The binder covers a mostly helical patch on a DUF190 domain-containing protein from Cyanophyceae, where aromatic and aliphatic side chains lie beside a short run of positively charged ones.

The target sequence: MAAWKQLTIYIGKSDRWYGQPLYTALVGLARKRGIVGATVTQAITGFGKQTSCQTCELWELSSDIPIVVTMIDREDALDEILPYIKEMVRDGLVTLQNVEVMHHAPLPSGYRKFN

The starting design, an antibody Fv: VH: EVQLQESGPSLVKPSQTLSLTCSVTGDSDQEMDWSWIRKFPGNKLEYMGYITPQGGTVYHPSLKSRISITRDTSKNQHYLQLSSVTTEDTATYYCANDTLDYWGEGTLVTVSA VL: DIVLTQSPATLSVTPGDSVSLSCRASQSALKYLHWYQQKSHESPRLLIKYSSTRESGIPSRFSGSGSGTDFTLSINSVETEDFGMYFCQQDVFFPDTFGGGTKLEIK

A model of the two together, with the target as the first chain:
């Protein structure tokens, strides 16, 4: 019985992947690879990879607002895409944690959904 | 083992609707997405779109206004309709499964006045 | 859309030669790059999936390598049945796209 995991990705709103926002690209990858869902959350404020900018003005701290991308799926599904997510998220944080799913809609094998 | 076969008219006039059928036979005890791909003269391949077992569809953005993919699970068939065709839609049309490892034989459709 | 550029467009060889076919992607396809063979009057045949995994029934003389934007299909000791078209295809992001192909022909 495969365990369910939560994959959590911490990146900046200004991060890019080939010209598009990194959070958009991550959702696109998840969709294409059959992950059951992905959620993008925008933080009000935070800090991470740019906490030591010696020439940044105070107001520039808000220009790199933290974005959190959350994916919940079975471990084997997340393990398959995790190496690719790590390639895309070079300067961010990626965590994996156990979750207990209390309710979800049935998941038909092999489906993909774009709308 | 899955086998796919395209069928339909080989000649369509401009502004008409191109309609093709894909018949699926063999061991298909798994639900699959079914895809349509076309190959233009000059060996350019274009992925057109797919349909899910639940009937959801995803289309190439350049075709979204003209394309319709439907299915009839009782007949193990799925269908491609492409409206308002021009001579630029002349191509060999293939159906395939979701991972593109099973392809039909292809059918040449010529759009000519 | 991810543009796949294959080179060379044509490769003329003698049976027994070893060859390499290139596919370059306009943005990273990660390892979601697949190779197909298409002979005259036939449908495409999957050779290599996920950059380097040989499909069942494909001879071991075919191999694939690469990740990201640069991918290679290698044929060790070309046989007469290998002549035809070779395409790369990506499915990392919709829409799936194909390269323009490399024609492998007898010299």
């Amino acid at each position: 019985m495969a365990a369910w995991k939560q994959l959590t990705i911490y990146i900046g709103k200004s991060d890019r992947w080939y010209g598009q926002p990194l959070y958009t690209a991550l959702v696109g990858l998840a969709r294409k690879r059959g992950i059951v869902g992905a959620t993008v959350t925008q933080a009000i404020t935070g800090f991470g990879k740019q906490t030591s900018c010696q020439t940044c003005e105070l107001w520039e701290l808000s220009s790199d607002i933290p974005i959190v991308v959350t994916m919940i799926d079975r471990e084997d599904a997340l393990d398959e895409i995790l190496p690719y997510i790590k390639e895309m998220v070079r300067d961010g944080l990626v965590t994996l944690q156990n979750v207990e799913v209390m309710h979800h809609a049935p998941l038909p094998s092999g489906y993909r959904k774009f709308n | 083992e899955v086998q796919l076969q395209e069928s339909g008219p080989s000649l369509v006039k401009p502004s008409q609707t191109l309609s093709l059928t894909c018949s699926v036979t063999g061991d298909s005890d798994q639900e699959m997405d079914w895809s349509w791909i076309r190959k233009f003269p000059g060996n350019k391949l274009e992925y057109m779109g797919y349909i899910t077992p639940q009937g959801g569809t995803v289309y190439h953005p350049s075709l979204k206004s003209r394309i319709s993919i439907t299915r009839d699970t009782s007949k193990n068939q799925h269908y491609l309709q492409l409206s308002s065709v021009t001579t630029e839609d002349t191509a060999t049309y293939y159906c395939a499964n979701d991972t593109l490892d099973y392809w039909g034989e292809g059918t040449l459709v010529t759009v000519s006045a | 859309d991810i543009v796949l550029t294959q080179s060379p467009a044509t490769l003329s060889v003698t049976p027994g030669d070893s060859v390499s076919l290139s596919c370059r992607a306009s943005q990273s396809a990660l390892k979601y790059l697949h190779w197909y063979q298409q002979k005259s009057h036939e449908s495409p045949r999957l050779l290599i999936k996920y950059s380097s995994t040989r499909e069942s029934g494909i001879p071991s003389r075919f191999s694939g390598s690469g990740s990201g934007t640069d991918f290679t299909l290698s044929i060790n000791s070309v046989e007469t049945e290998d002549f035809g078209m070779y395409f790369c295809q990506q499915d990392v992001f919709f829409p799936d796209t194909f390269g323009g192909g490399t024609k492998l022909e007898i010299k």

All structures and binding outcomes here are computed, and none has been checked by experiment. HC and LC mark the binder's heavy and light chains, numbered sequentially along each chain. Each trial makes one mutation in the parent sequence, meaning the best design so far, which at first is the starting design.

## Trial 1: LC Val92

Is leucine in place of LC Val92 an upgrade over the parent sequence? No, it is predicted to be a large downgrade. This CDR-L3 valine only grazes the target's Leu29 and Lys32, yet with leucine the binder cannot be placed reliably. Such light contacts do not explain the size of the loss, and valine stays.

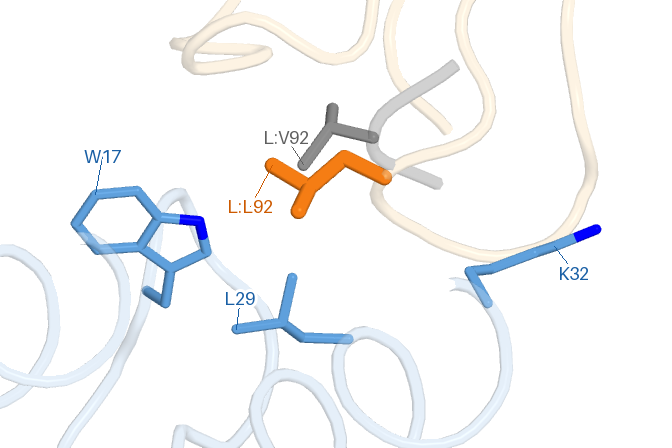
Leucine (orange) in place of LC Val92 (gray), with the target's Trp17, Leu29 and Lys32 in blue. Dashes in these pictures mark polar contacts in a single prediction; some don't hold up in repeat predictions, and the text doesn't count them.

## Trial 2: LC Asp91

Would tryptophan in place of LC Asp91 be preferred for engaging the target? No, the parent sequence is predicted to bind far better. From CDR-L3, the aspartate holds the target's Arg33 through a salt bridge and a backbone hydrogen bond. Tryptophan gives no dependable binding geometry, plausibly because it removes the negative charge while adding much bulk.

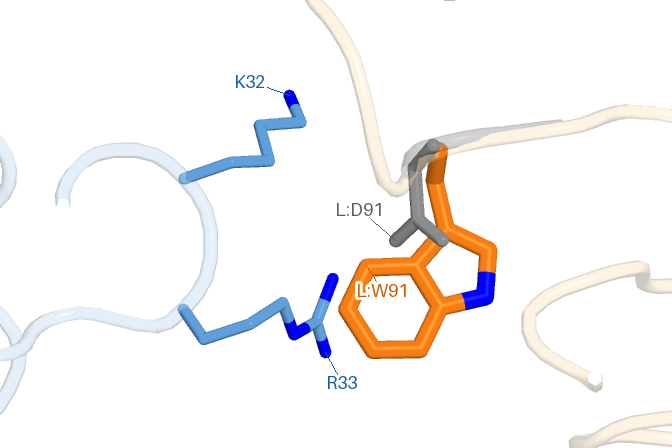
Tryptophan in place of LC Asp91, overlaid on the parent's pose beside the target's Lys32 and Arg33.

## Trial 3: LC Phe94

What happens to binding with arginine in place of LC Phe94? It is expected to drop sharply. This CDR-L3 phenylalanine just brushes the target's Lys32, and the arginine variant finds no convincing fit. Since that lysine lies between two target arginines, repulsion of the added positive charge is a reasonable inference.

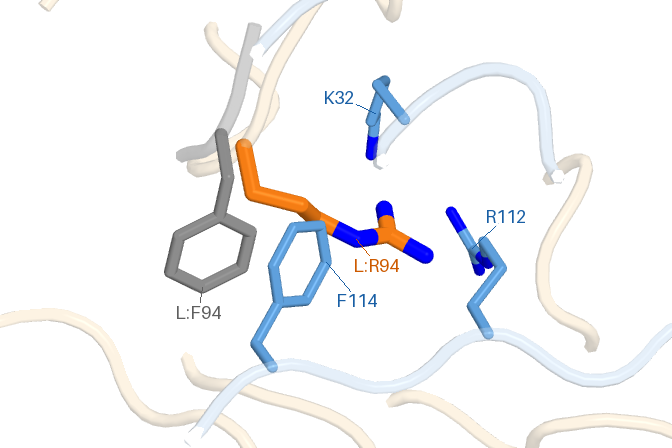
Arginine in place of LC Phe94, overlaid on the parent's pose with the target's Lys32, Arg112 and Phe114.

## Trial 4: LC Lys31

Weaker or stronger: the binder with phenylalanine in place of LC Lys31? Much weaker, by prediction. The lysine, in CDR-L1, rests against the target's Tyr84. A ring might seem a natural partner for tyrosine, but the variant's position on the target becomes uncertain. The site may need lysine's flexibility, its charge, or both.

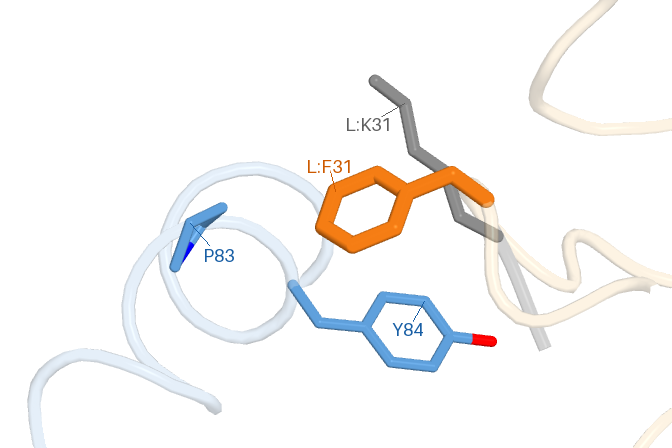
Phenylalanine in place of LC Lys31, near the target's Pro83 and Tyr84.

## Trial 5: LC Phe93

How does predicted affinity change with tryptophan in place of LC Phe93? It falls steeply. This CDR-L3 phenylalanine lies on a target helix at Ala25, Gly28 and Leu29, where the small alanine and glycine let a flat ring approach the backbone. Tryptophan yields no trustworthy complex, which suggests that its larger double ring fits this surface poorly.

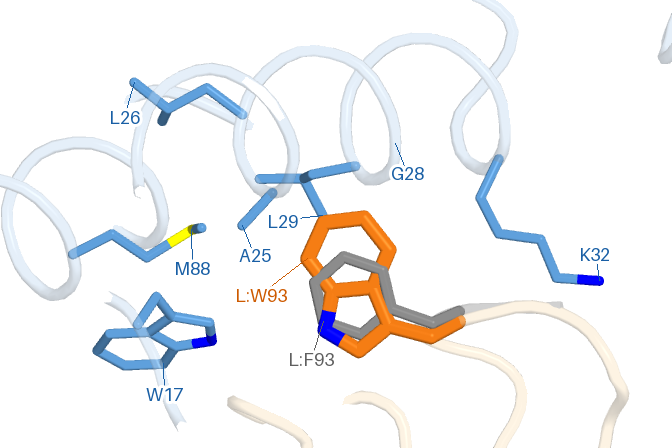
Tryptophan in place of LC Phe93, overlaid on the parent's pose among target residues including Ala25, Gly28 and Leu29.

## Trial 6: LC Phe93

Is leucine in place of LC Phe93 an upgrade? No, computed binding is far poorer. The ring's packing on the target's Ala25, Gly28 and Leu29 gives way to an unsettled complex. Leucine is hydrophobic too, but smaller and branched, so shape appears to matter here. The parent sequence keeps phenylalanine.

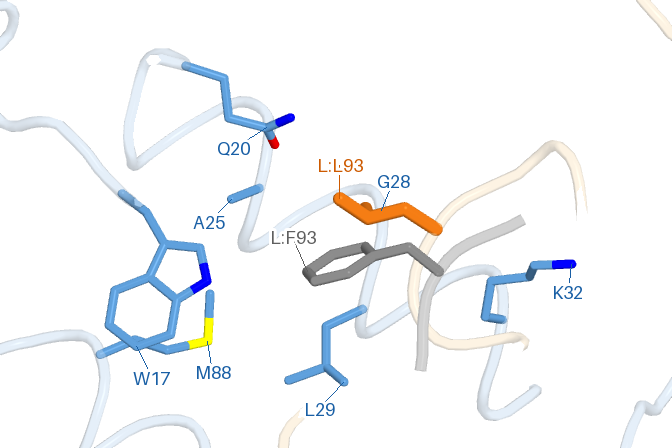
Leucine in place of LC Phe93, with target residues including Trp17, Ala25, Gly28 and Leu29.

## Trial 7: LC Ser28

Would aspartate in place of LC Ser28 be preferred over the parent sequence? No, the prediction favors the parent by a wide margin. The CDR-L1 serine nestles against the target's Trp17 and Tyr18 and makes a backbone hydrogen bond to the tyrosine. With aspartate, no clear binding mode emerges. A carboxylate is costly to strip of water, and these aromatic neighbors probably offer little in return.

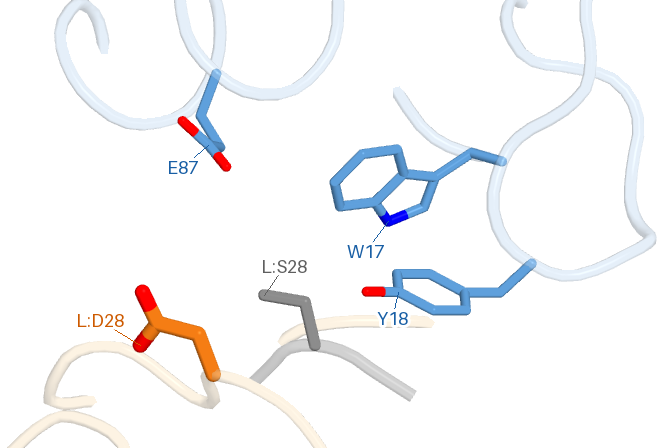
Aspartate in place of LC Ser28, beside the target's Trp17, Tyr18 and Glu87.

## Trial 8: LC Asp91

What happens to binding with tyrosine in place of LC Asp91? It is predicted to go down a long way. Where aspartate pairs with the target's Arg33, tyrosine leaves the whole arrangement in doubt. Aromatic rings can stack against arginine, but that seems a poor substitute for this salt bridge.

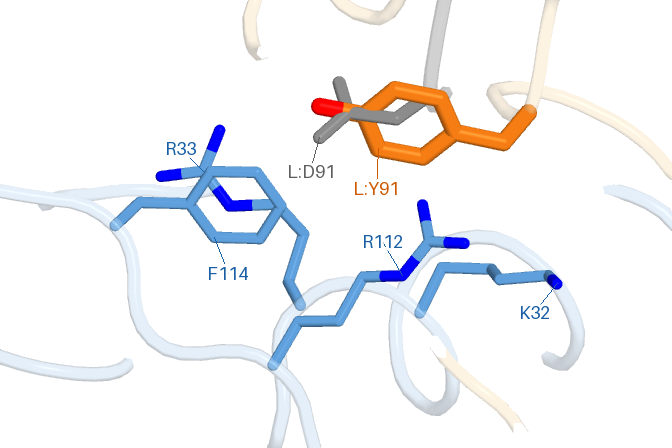
Tyrosine in place of LC Asp91, with the target's Lys32, Arg33, Arg112 and Phe114.

## Trial 9: LC Gln27

Weaker or stronger: the binder with isoleucine in place of LC Gln27? Weaker, as modelled. The CDR-L1 glutamine leans on the target's Tyr18, while the variant's contacts cannot be assigned with confidence. Isoleucine branches close to the backbone and may be less able to lie along the ring.

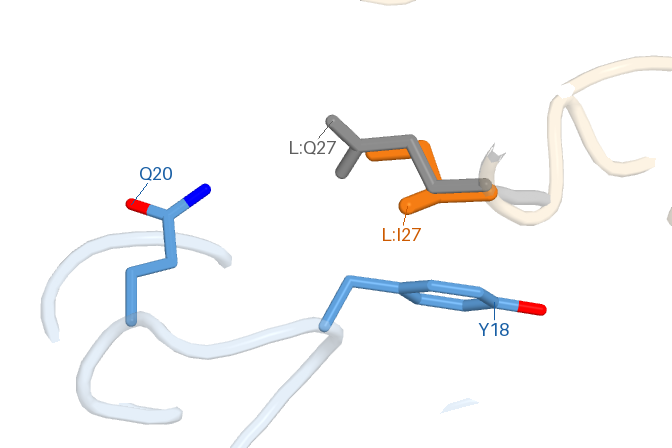
Isoleucine in place of LC Gln27, overlaid on the parent's pose near the target's Tyr18 and Gln20.

## Trial 10: LC Gln27

How does predicted affinity respond to methionine in place of LC Gln27? It holds about steady. Methionine keeps the contact with the target's Tyr18, and LC Phe93 picks up one with the target's Trp17, without clear benefit. A long, flexible side chain seems to serve here with or without an amide. Glutamine remains in the parent sequence.

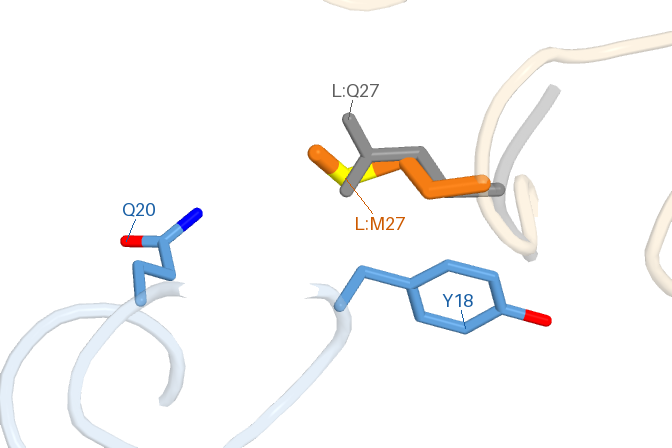
Methionine in place of LC Gln27, next to the target's Tyr18 and Gln20.

## Trial 11: LC Asp91

Is serine in place of LC Asp91 an upgrade for binding? No, the prediction is a severe downgrade. Serine cannot form aspartate's salt bridge with the target's Arg33, and the variant docks unconvincingly. Because a small replacement fails as the two large ones do, lost charge is a likelier common cause than crowding. The parent sequence is still the starting design.

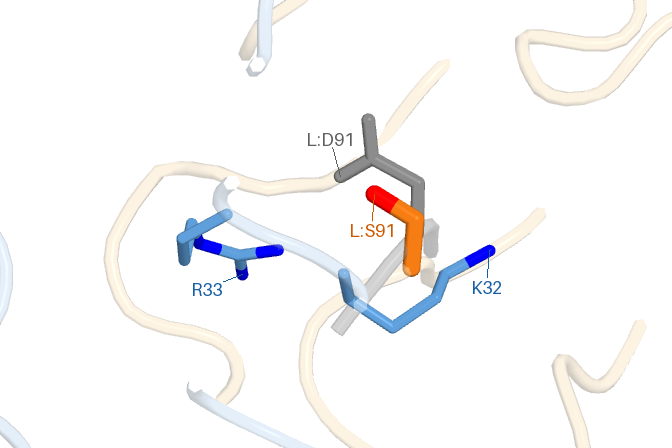
Serine in place of LC Asp91, beside the target's Lys32 and Arg33.

## Trial 12: LC Phe94

Would aspartate in place of LC Phe94 be preferred for engaging the target? Yes, it is predicted to bind better. Phenylalanine hardly reaches the target's Lys32, whereas aspartate sits against it and forms salt bridges with both Arg31 and Lys32. Taken with the poor result for arginine here, this points to charge complementarity. LC Asp94 joins the parent sequence.

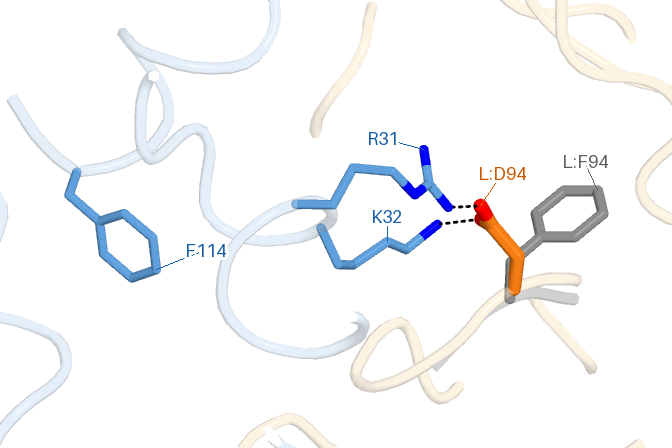
Aspartate in place of LC Phe94, with the target's Arg31, Lys32 and Phe114.

## Trial 13: HC Thr52

What happens to binding with arginine in place of HC Thr52? It is expected to stay roughly put. The threonine, in CDR-H2, has no consistent contact with the target, and arginine brings a positive charge near the target's Arg31. That pairing carries no evident penalty, perhaps because flexible side chains can remain solvated. The mutation is not carried forward.

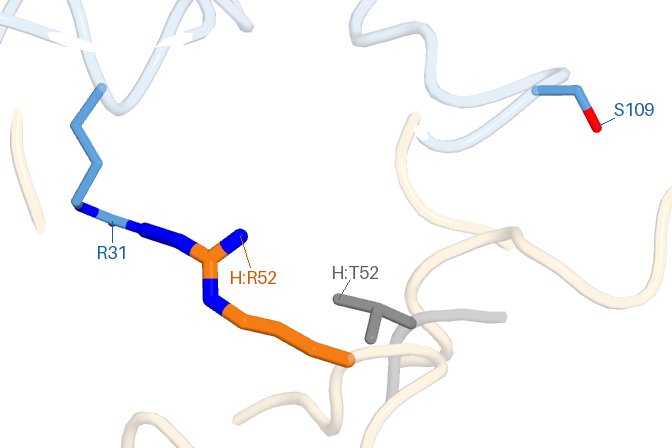
Arginine in place of HC Thr52, near the target's Arg31 and Ser109.

## Trial 14: LC Leu30

Weaker or stronger: the binder with phenylalanine in place of LC Leu30? Stronger, by prediction. In the current parent sequence, this CDR-L1 leucine touches the target's Trp17, Tyr84 and Glu87. Phenylalanine keeps those partners and reaches Met88, probably filling a largely hydrophobic hollow more completely.

Other contacts shift and may contribute. LC Ser28 loses its packing against the target's Trp17 but regains the backbone hydrogen bond to Tyr18. LC Lys31 gains a salt bridge with the target's Glu80, and LC Tyr50 meets the target's Asn115. LC Phe30 is carried forward alongside LC Asp94.

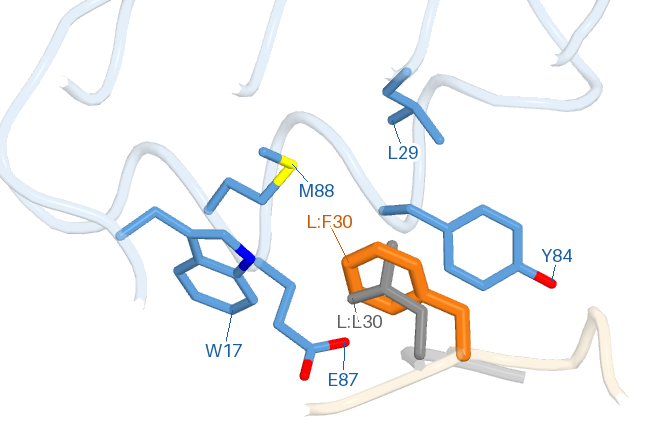
Phenylalanine in place of LC Leu30, among the target's Trp17, Leu29, Tyr84, Glu87 and Met88.

## Trial 15: LC Phe93

How does predicted affinity change with tryptophan in place of LC Phe93 in this parent sequence? It falls. Phenylalanine now covers the target's Trp17, Ala25, Gly28 and Leu29. Tryptophan retains Trp17 and Leu29 and adds Met88, but gives up Ala25 and Gly28. A new contact between HC Glu31 and the target's Ser109 does not make up the difference. Close fit against the helix again seems important, and phenylalanine stays.

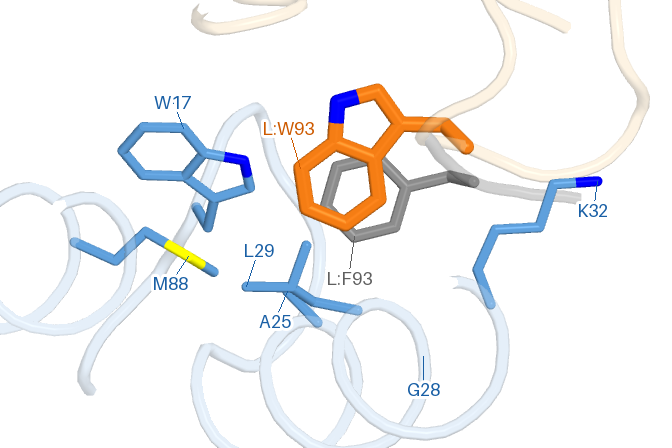
Tryptophan in place of LC Phe93, with target residues including Trp17, Ala25, Gly28, Leu29 and Met88.

## Trial 16: LC Asp96

Is glutamate in place of LC Asp96 an upgrade over the parent sequence? No, in predicted binding it is a sideways move. The CDR-L3 aspartate forms a salt bridge with the target's Lys32. The longer glutamate preserves it, lies against that lysine and also pairs with the target's Arg112. The cost of ordering flexible side chains may offset these additions, and aspartate is retained.

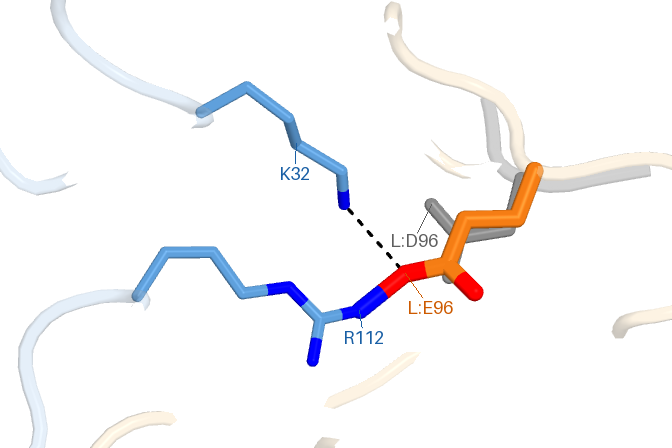
Glutamate in place of LC Asp96, with the target's Lys32 and Arg112.

## What the target wants

The best design overall: VH: EVQLQESGPSLVKPSQTLSLTCSVTGDSDQEMDWSWIRKFPGNKLEYMGYITPQGGTVYHPSLKSRISITRDTSKNQHYLQLSSVTTEDTATYYCANDTLDYWGEGTLVTVSA VL: DIVLTQSPATLSVTPGDSVSLSCRASQSAFKYLHWYQQKSHESPRLLIKYSSTRESGIPSRFSGSGSGTDFTLSINSVETEDFGMYFCQQDVFDPDTFGGGTKLEIK

It carries aspartate in place of LC Phe94 and phenylalanine in place of LC Leu30. It is predicted to bind far better than the starting design, although confidence in the modelled interface is only moderate.

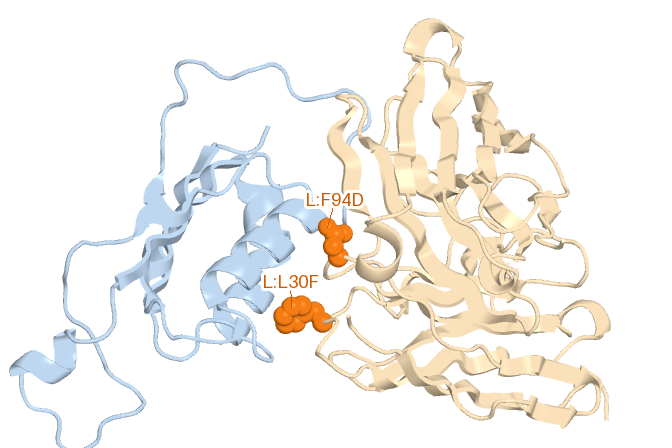
The whole final complex, with the target pale blue, the binder pale orange, and the LC Phe30 and LC Asp94 side chains as orange spheres.

The predictions favor an interface carried mainly by CDR-L3 and CDR-L1, with support from HC Tyr50, which hydrogen-bonds to the target's Arg31, and LC Tyr50, which rests on its Phe114 and Asn115. They favor acidic side chains facing the target's basic run: LC Asp91 for Arg33, LC Asp94 for Arg31 and Lys32, and either aspartate or glutamate at LC position 96 for Lys32.

On the neighboring hydrophobic surface they favor phenylalanine, at LC position 93 against the target's Ala25, Gly28 and Leu29, and at LC position 30 against its Trp17, Tyr84 and Met88. Among the residues tried, serine is preferred at LC position 28, lysine at 31 and valine at 92, while 27 accepts glutamine or methionine.

The predictions discourage removing the charge of LC Asp91, putting a positive charge at LC position 94, or exchanging LC Phe93 for tryptophan or leucine. They also disfavor isoleucine at LC position 27, aspartate at 28, phenylalanine at 31 and leucine at 92. Extra contacts alone do not ensure better predicted binding, and the gains here appear to come from matching the local charge and shape.